# A helical minibinder against a bacterial DUF1642 protein

## The starting complex

The starting design was a 71-residue, three-helix minibinder set against a bacterial DUF1642 domain-containing protein, whose sequence here may cover only one domain.

Target: MKLRNEIEPDFETAEKRYPEVLKLILDYTEWCDEHGDEDSSEYKKLEDKLHTMTGKEMSRFNLWEWWEGEGAEYLSFNISLPDPQRIEGITKDELAEIVRRMSTFEIPDPNDQSFKGMFYNYICSGSDYFLDFLKMNFKGYHIKLFQSYKDKDGNYYEYSQEEITDTLWKGGRNHNTVKK

Starting design: MNLRFQILKLIFEAIEEGNPEAYALAGRLFGMLKAIKARGNRQTEKEHDAVEKSIAEIKEELKAYKRERRR

The two are predicted to dock like this:
Amino acid sequence: MKLRNEIEPDFETAEKRYPEVLKLILDYTEWCDEHGDEDSSEYKKLEDKLHTMTGKEMSRFNLWEWWEGEGAEYLSFNISLPDPQRIEGITKDELAEIVRRMSTFEIPDPNDQSFKGMFYNYICSGSDYFLDFLKMNFKGYHIKLFQSYKDKDGNYYEYSQEEITDTLWKGGRNHNTVKK
Amino acid sequence: MNLRFQILKLIFEAIEEGNPEAYALAGRLFGMLKAIKARGNRQTEKEHDAVEKSIAEIKEELKAYKRERRR
């Protein structure tokens, strides 16, 4: 199901930013390998540049140790992709589609080299994008909906897609805009 | 995060490495994910703990591999 444009991840903007963001990340790593960055001056320049490009607070990201995390490409994508928005009038069907995407067990097709082909499945279940969307837009959001819980008999349970959707829907949508 | 999300995140990290050993890890992780899905929403403590241990072992193996690539 296709969602409204303001709900769909903004791949157009991400793709426009991604090549330069990736280059900046990799160039900083190479520079540090050759020269070091003892006073973090080059790191701060990188943060300022990426902030200017994206409007994002770069303290959210680790721009140096990407090999210990998501890798340079997924890091650059996360930096490049505009954050999710608070959306008025979200329907239950739209919520169910988001929850369905988050439960997808698909990986990228290695034969699809398009930008969306590389990152669509990652957005759905590998990144925090849709979790952040749900947190922003639904009063009933709690991270426990996406965790295993142990019952009294010692068994582990996870909420189903239907249980997650119903819980979020019954909790209501956030109607208040974030101030003026 | 539940085991499904942990496994998916590691699959994506392994794919990002792009070498034969990382692909083998991604394959093992995908097999684990399918087994969890086949069990439905319920796992015994023994089943859950075995998966959690395997996740930790694969995570350390992948982490060591990422450190080598960085060099």

All structures and outcomes were computed, so every judgment about binding is a prediction with no experiment behind it.

The binder's N-terminus and helix 1 ran from target F146 and E158 past F105 and G126 to Y74. The loop before helix 3 formed backbone hydrogen bonds with target Y156 and E158, and the far end of helix 3 met the target around W67. Each design carried a replacement in the reference, the best design up to that point.

## The connecting loop and helix 1

R42K, in the binder's loop, performed on a par with the starting design in silico. Arginine had packed against target N155 and Y157 and hydrogen-bonded to the latter, whereas lysine touched only N155. The Y157 interaction appeared dispensable, and the reference was unchanged.

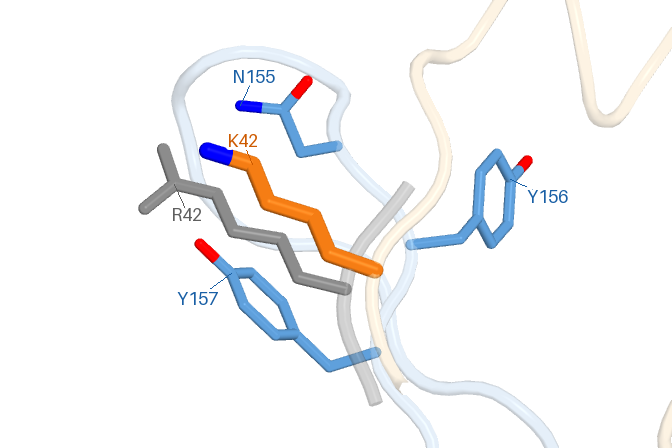
R42K near target N155, Y156 and Y157, with the old side chain in gray, the new one in orange and target residues in blue. The close-ups each come from a single predicted structure, whose polar contacts are dashed; the discussion ignores those that don't recur across predictions.

L3Y, at the start of helix 1, underperformed in silico. Leucine had only grazed target S148 and E158, and tyrosine merely brushed E158. Elsewhere, binder R4 stopped packing on target E158, and binder K9 lost its salt bridge to target D128. The larger ring may have disturbed the seating of the helix while adding nothing itself.

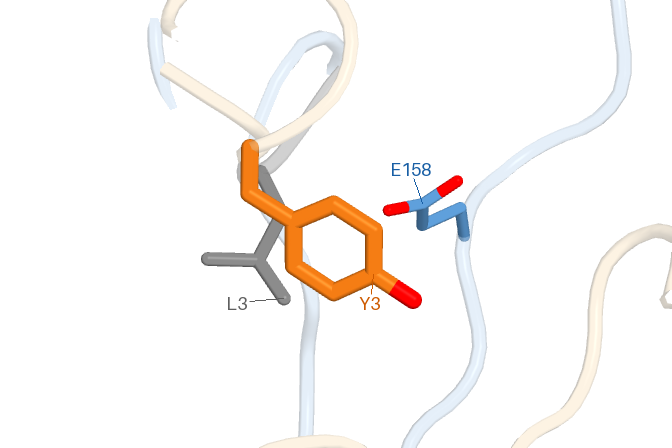
L3Y beside target E158.

With E13M, further along helix 1, the computed outcome was essentially unchanged. Methionine lay against target G69 as glutamate had, suggesting that this contact needed no charge. Hydrogen bonds from binder E16 and K66 to the backbone of target E73 and G69, respectively, disappeared without evident cost.

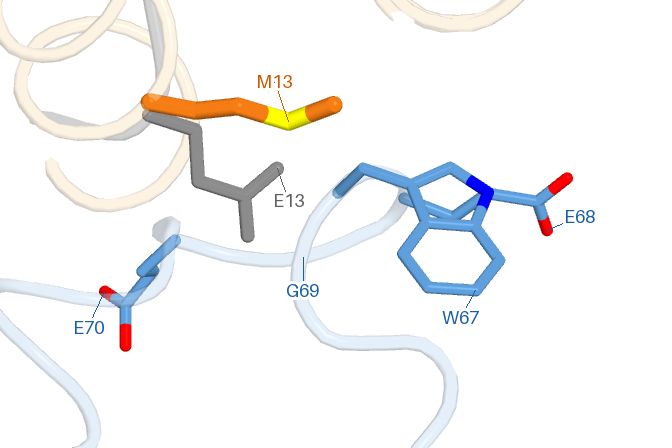
E13M near target W67, E68, G69 and E70.

F12P, in the middle of helix 1, outperformed the starting design in silico by a wide margin. Phenylalanine had rested on target Y74, P108, N121, Y122 and G126. Proline retained Y74, N121 and Y122 and added a backbone hydrogen bond to Y74. Binder F5 now reached target I164, and binder L8 reached target S103 and T104, although binder I15 left target I107 and binder E16 lost its bond to the target E73 backbone.

Proline usually strains a helix because it lacks an amide hydrogen. Here its compact ring, or a slight bend, may have let the helix settle more closely against the target. F12P was carried forward in the new reference.

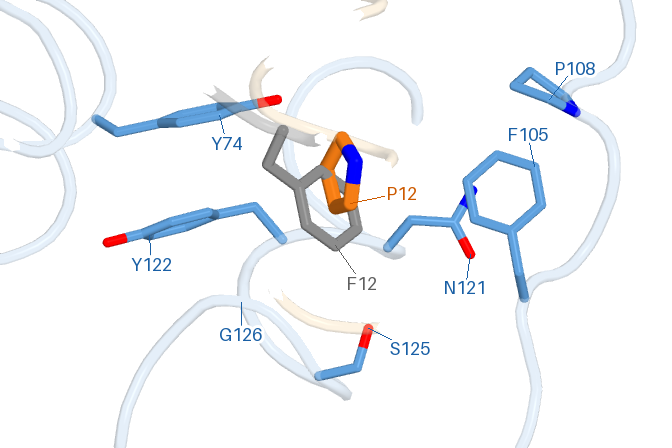
F12P among target Y74, F105, P108, N121, Y122, S125 and G126.

## Helix 3 and the loop preceding it

K66R, near the end of helix 3, matched the reference in silico. Lysine had packed against target W67, G69, E70 and G71 and hydrogen-bonded to the G69 backbone. Arginine packed only against W67 and E70 but preserved that bond, as suits another long, positively charged donor. Binder P12 also picked up a contact with target F105.

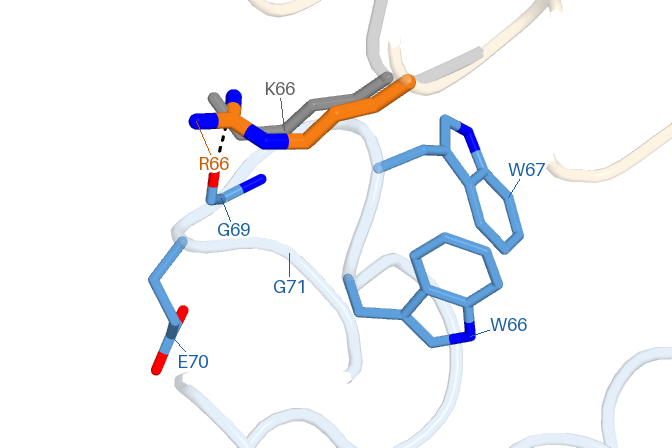
K66R beside target W66, W67 and G69 to G71.

K66Y underperformed the reference in silico. Tyrosine touched target W67 and E70, as arginine had, and binder P12 again met target F105, but the hydrogen bond to target G69 was gone. A salt bridge that binder R42 made with target D151 in the reference also broke.

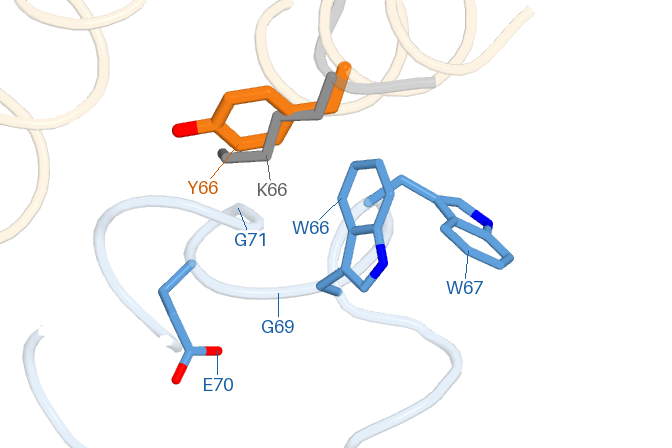
K66Y beside target W66, W67 and G69 to G71.

The branched, nonpolar replacement K66I likewise underperformed in silico. Isoleucine reached only target W67 and could not donate a side-chain hydrogen bond, and the bridge from binder R42 to target D151 was again absent. Together, these variants suggested that this acidic stretch of the target prefers a flexible, positive side chain. The G69 bond may be only part of the reason, since E13M had lost it without penalty in the earlier background.

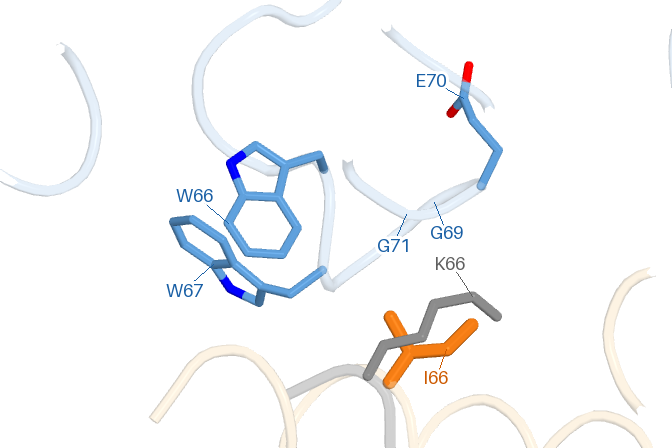
K66I beside target W66, W67 and G69 to G71.

Back in the loop, R42V made no appreciable difference in silico. Valine gave up arginine's salt bridge to target D151 and packed against target N155 instead. Position 42 thus seemed to need neither length nor charge, making the broken bridge an unlikely explanation for the K66Y and K66I results.

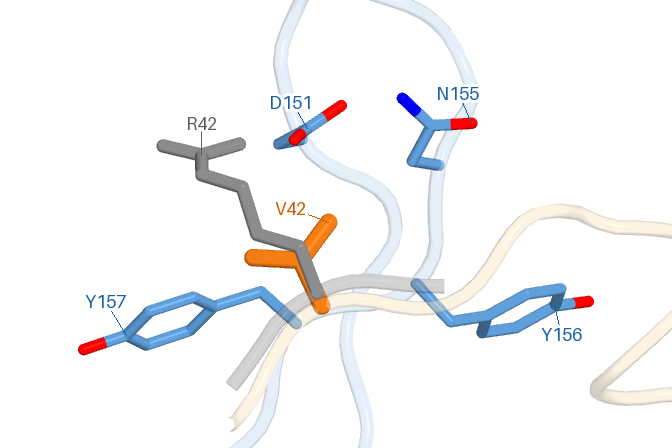
R42V near target D151, N155, Y156 and Y157.

E45D, early in helix 3, stayed level with the reference in silico. The shorter aspartate kept the salt bridge to target K150 but no longer packed on target Y156. The charge pair may have been sufficient, although no uncharged residue was tested here.

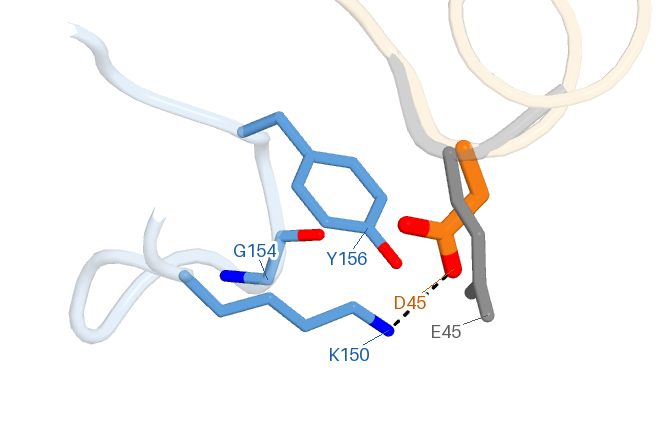
E45D near target K150, G154 and Y156.

## Along helix 1

K9W underperformed in silico. Lysine had packed on target G126 and hydrogen-bonded to its backbone. Tryptophan spread over target S125 through D128 and L131, with a backbone hydrogen bond to S125. However, binder M1 lost its contact with target F146, binder L8 its backbone bond to target S125, and binder E13 its packing on target Y74. The bulky indole probably made its own contacts by displacing the rest of the helix.

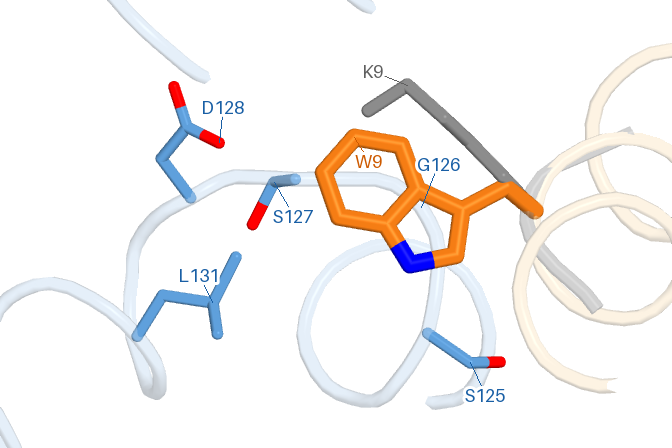
K9W against target S125 to D128 and L131.

The computed outcome for E16D was comparable to that of the reference. Glutamate had packed on target E73 and Y74, placing its negative charge close to that of E73. Aspartate withdrew from E73 and both packed on and hydrogen-bonded to Y74. This apparently more favorable arrangement brought no clear benefit, for reasons the contacts did not reveal.

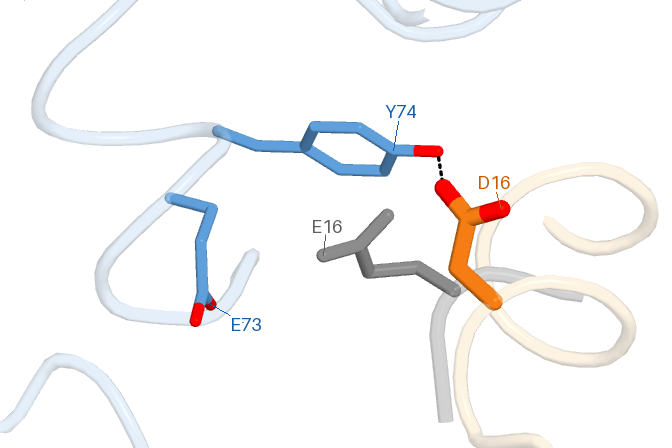
E16D beside target E73 and Y74.

L8V underperformed the reference severely in silico. Leucine had extended to target S103, T104 and F105. Valine kept the backbone hydrogen bond to target S125 and packed against that residue, but fell short of the S103 to F105 patch. A new contact between binder P12 and target F105 did not compensate. Leucine's reach therefore seemed essential, and valine's poorer fit to helical geometry may have added to the loss.

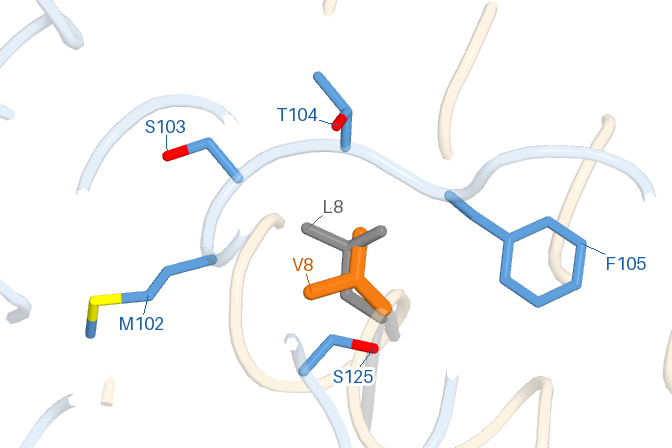
L8V near target M102 to F105 and S125.

I15V performed about as well as the reference in silico. Isoleucine had packed on target F105, which valine only skimmed. Unlike position 8, this site tolerated shortening, presumably because it lay at the margin of the patch.

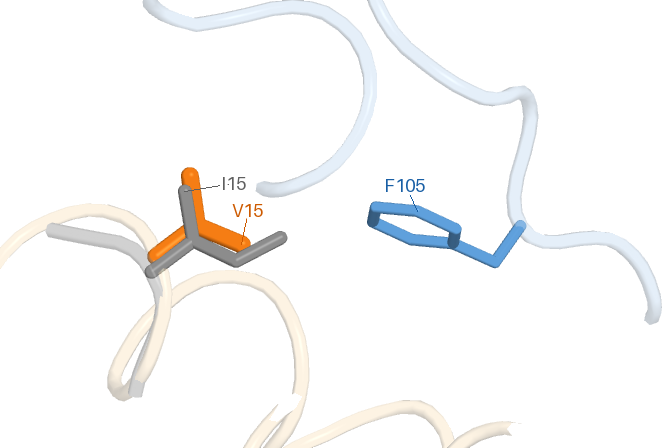
I15V beside target F105.

For L3V, the in silico result was largely unaltered. Valine, like leucine, made only glancing contact with target S148, while binder P12 gained target F105. Read alongside L3Y, this suggested a peripheral position that accepted a smaller side chain more readily than a larger one.

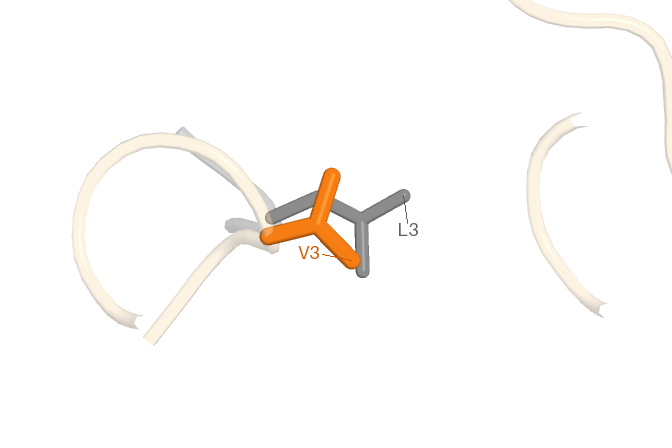
L3V, with no target residue close enough to be drawn.

K9S neither outperformed nor underperformed the reference in silico. Serine lost lysine's hydrogen bond to target G126 and scarcely reached target S125 or G126, and binder P12 again touched target F105. Lysine's own contacts thus appeared expendable, supporting the inference that tryptophan's bulk had caused the K9W penalty.

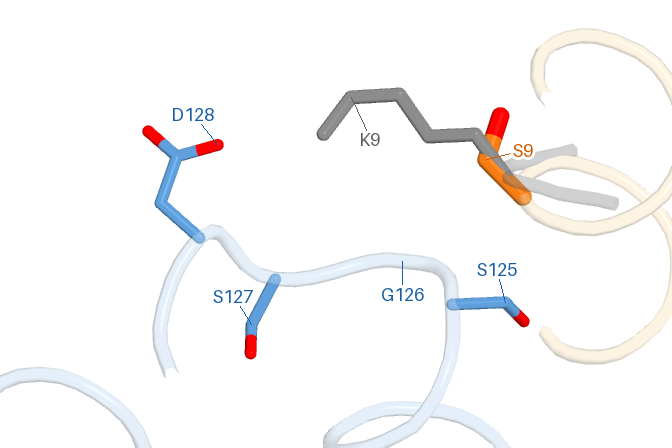
K9S near target S125 to D128.

## The loop at target Y156

Q43L outperformed the reference in silico and was carried forward. Leucine made the same backbone hydrogen bond with target Y156 as glutamine, so the contact changes lay elsewhere. The backbones of binder L3 and R4 gained hydrogen bonds to target E158, binder P12 packed on target F105, and binder N41 left target S160.

The P12 contact had also appeared in designs that did not improve, leaving the bonds to E158 as the likelier source of the gain. An acidic side chain is well suited to accept bonds from the free amides at the start of a helix. How leucine promoted this arrangement was not evident from its contacts.

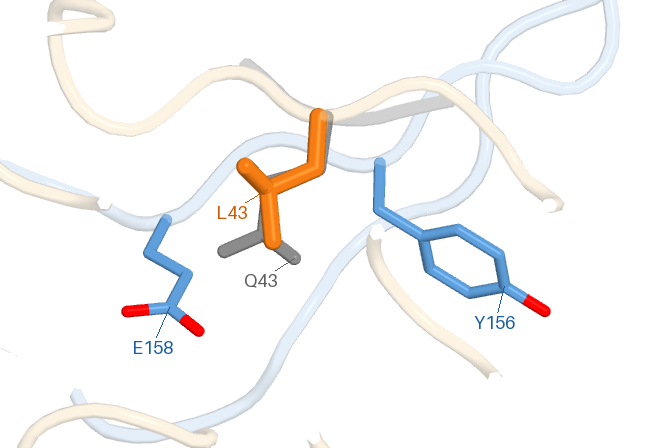
Q43L near target Y156 and E158.

## The resulting complex

The best design overall was F12P/Q43L. It far outperformed the starting design in silico, and its interface was predicted with confidence.

Final design: MNLRFQILKLIPEAIEEGNPEAYALAGRLFGMLKAIKARGNRLTEKEHDAVEKSIAEIKEELKAYKRERRR

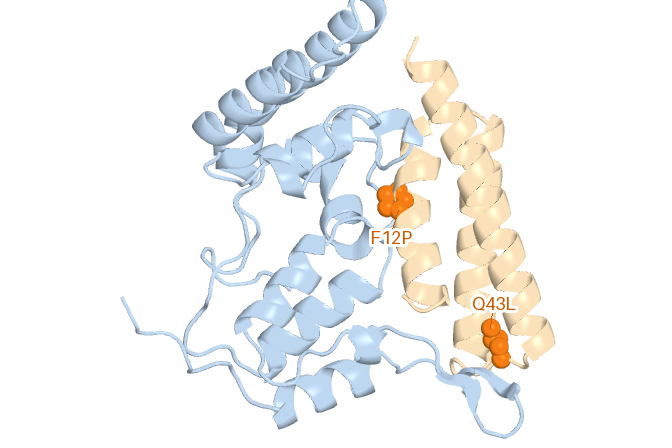
The whole final complex, with the target in pale blue, the binder in pale orange and the side chains that differ from the start as orange spheres.

## What the target asks of a binder

The predictions favor a closely seated helix 1, with leucine at binder position 8 reaching target S103 to F105 and proline, in preference to phenylalanine, at position 12 against target Y74, N121 and Y122. They also favor lysine or arginine at binder position 66, by the target G69 backbone, and leucine over glutamine at position 43, whose backbone pairs with target Y156. Binder F5, against target M102, F146 and I164, and the salt bridges from binder R4, R67 and R70 to target E158, E68 and D33, respectively, belonged to the modelled interface but were never varied.

Binder positions 13, 15, 16, 42 and 45 tolerated the replacements tried, although only acidic residues were examined at 16 and 45, and positions 3 and 9 accepted smaller side chains. The changes to avoid, on this computed evidence, are large aromatic rings at positions 3 and 9, uncharged residues such as tyrosine or isoleucine at 66 and, above all, shortening the leucine at position 8.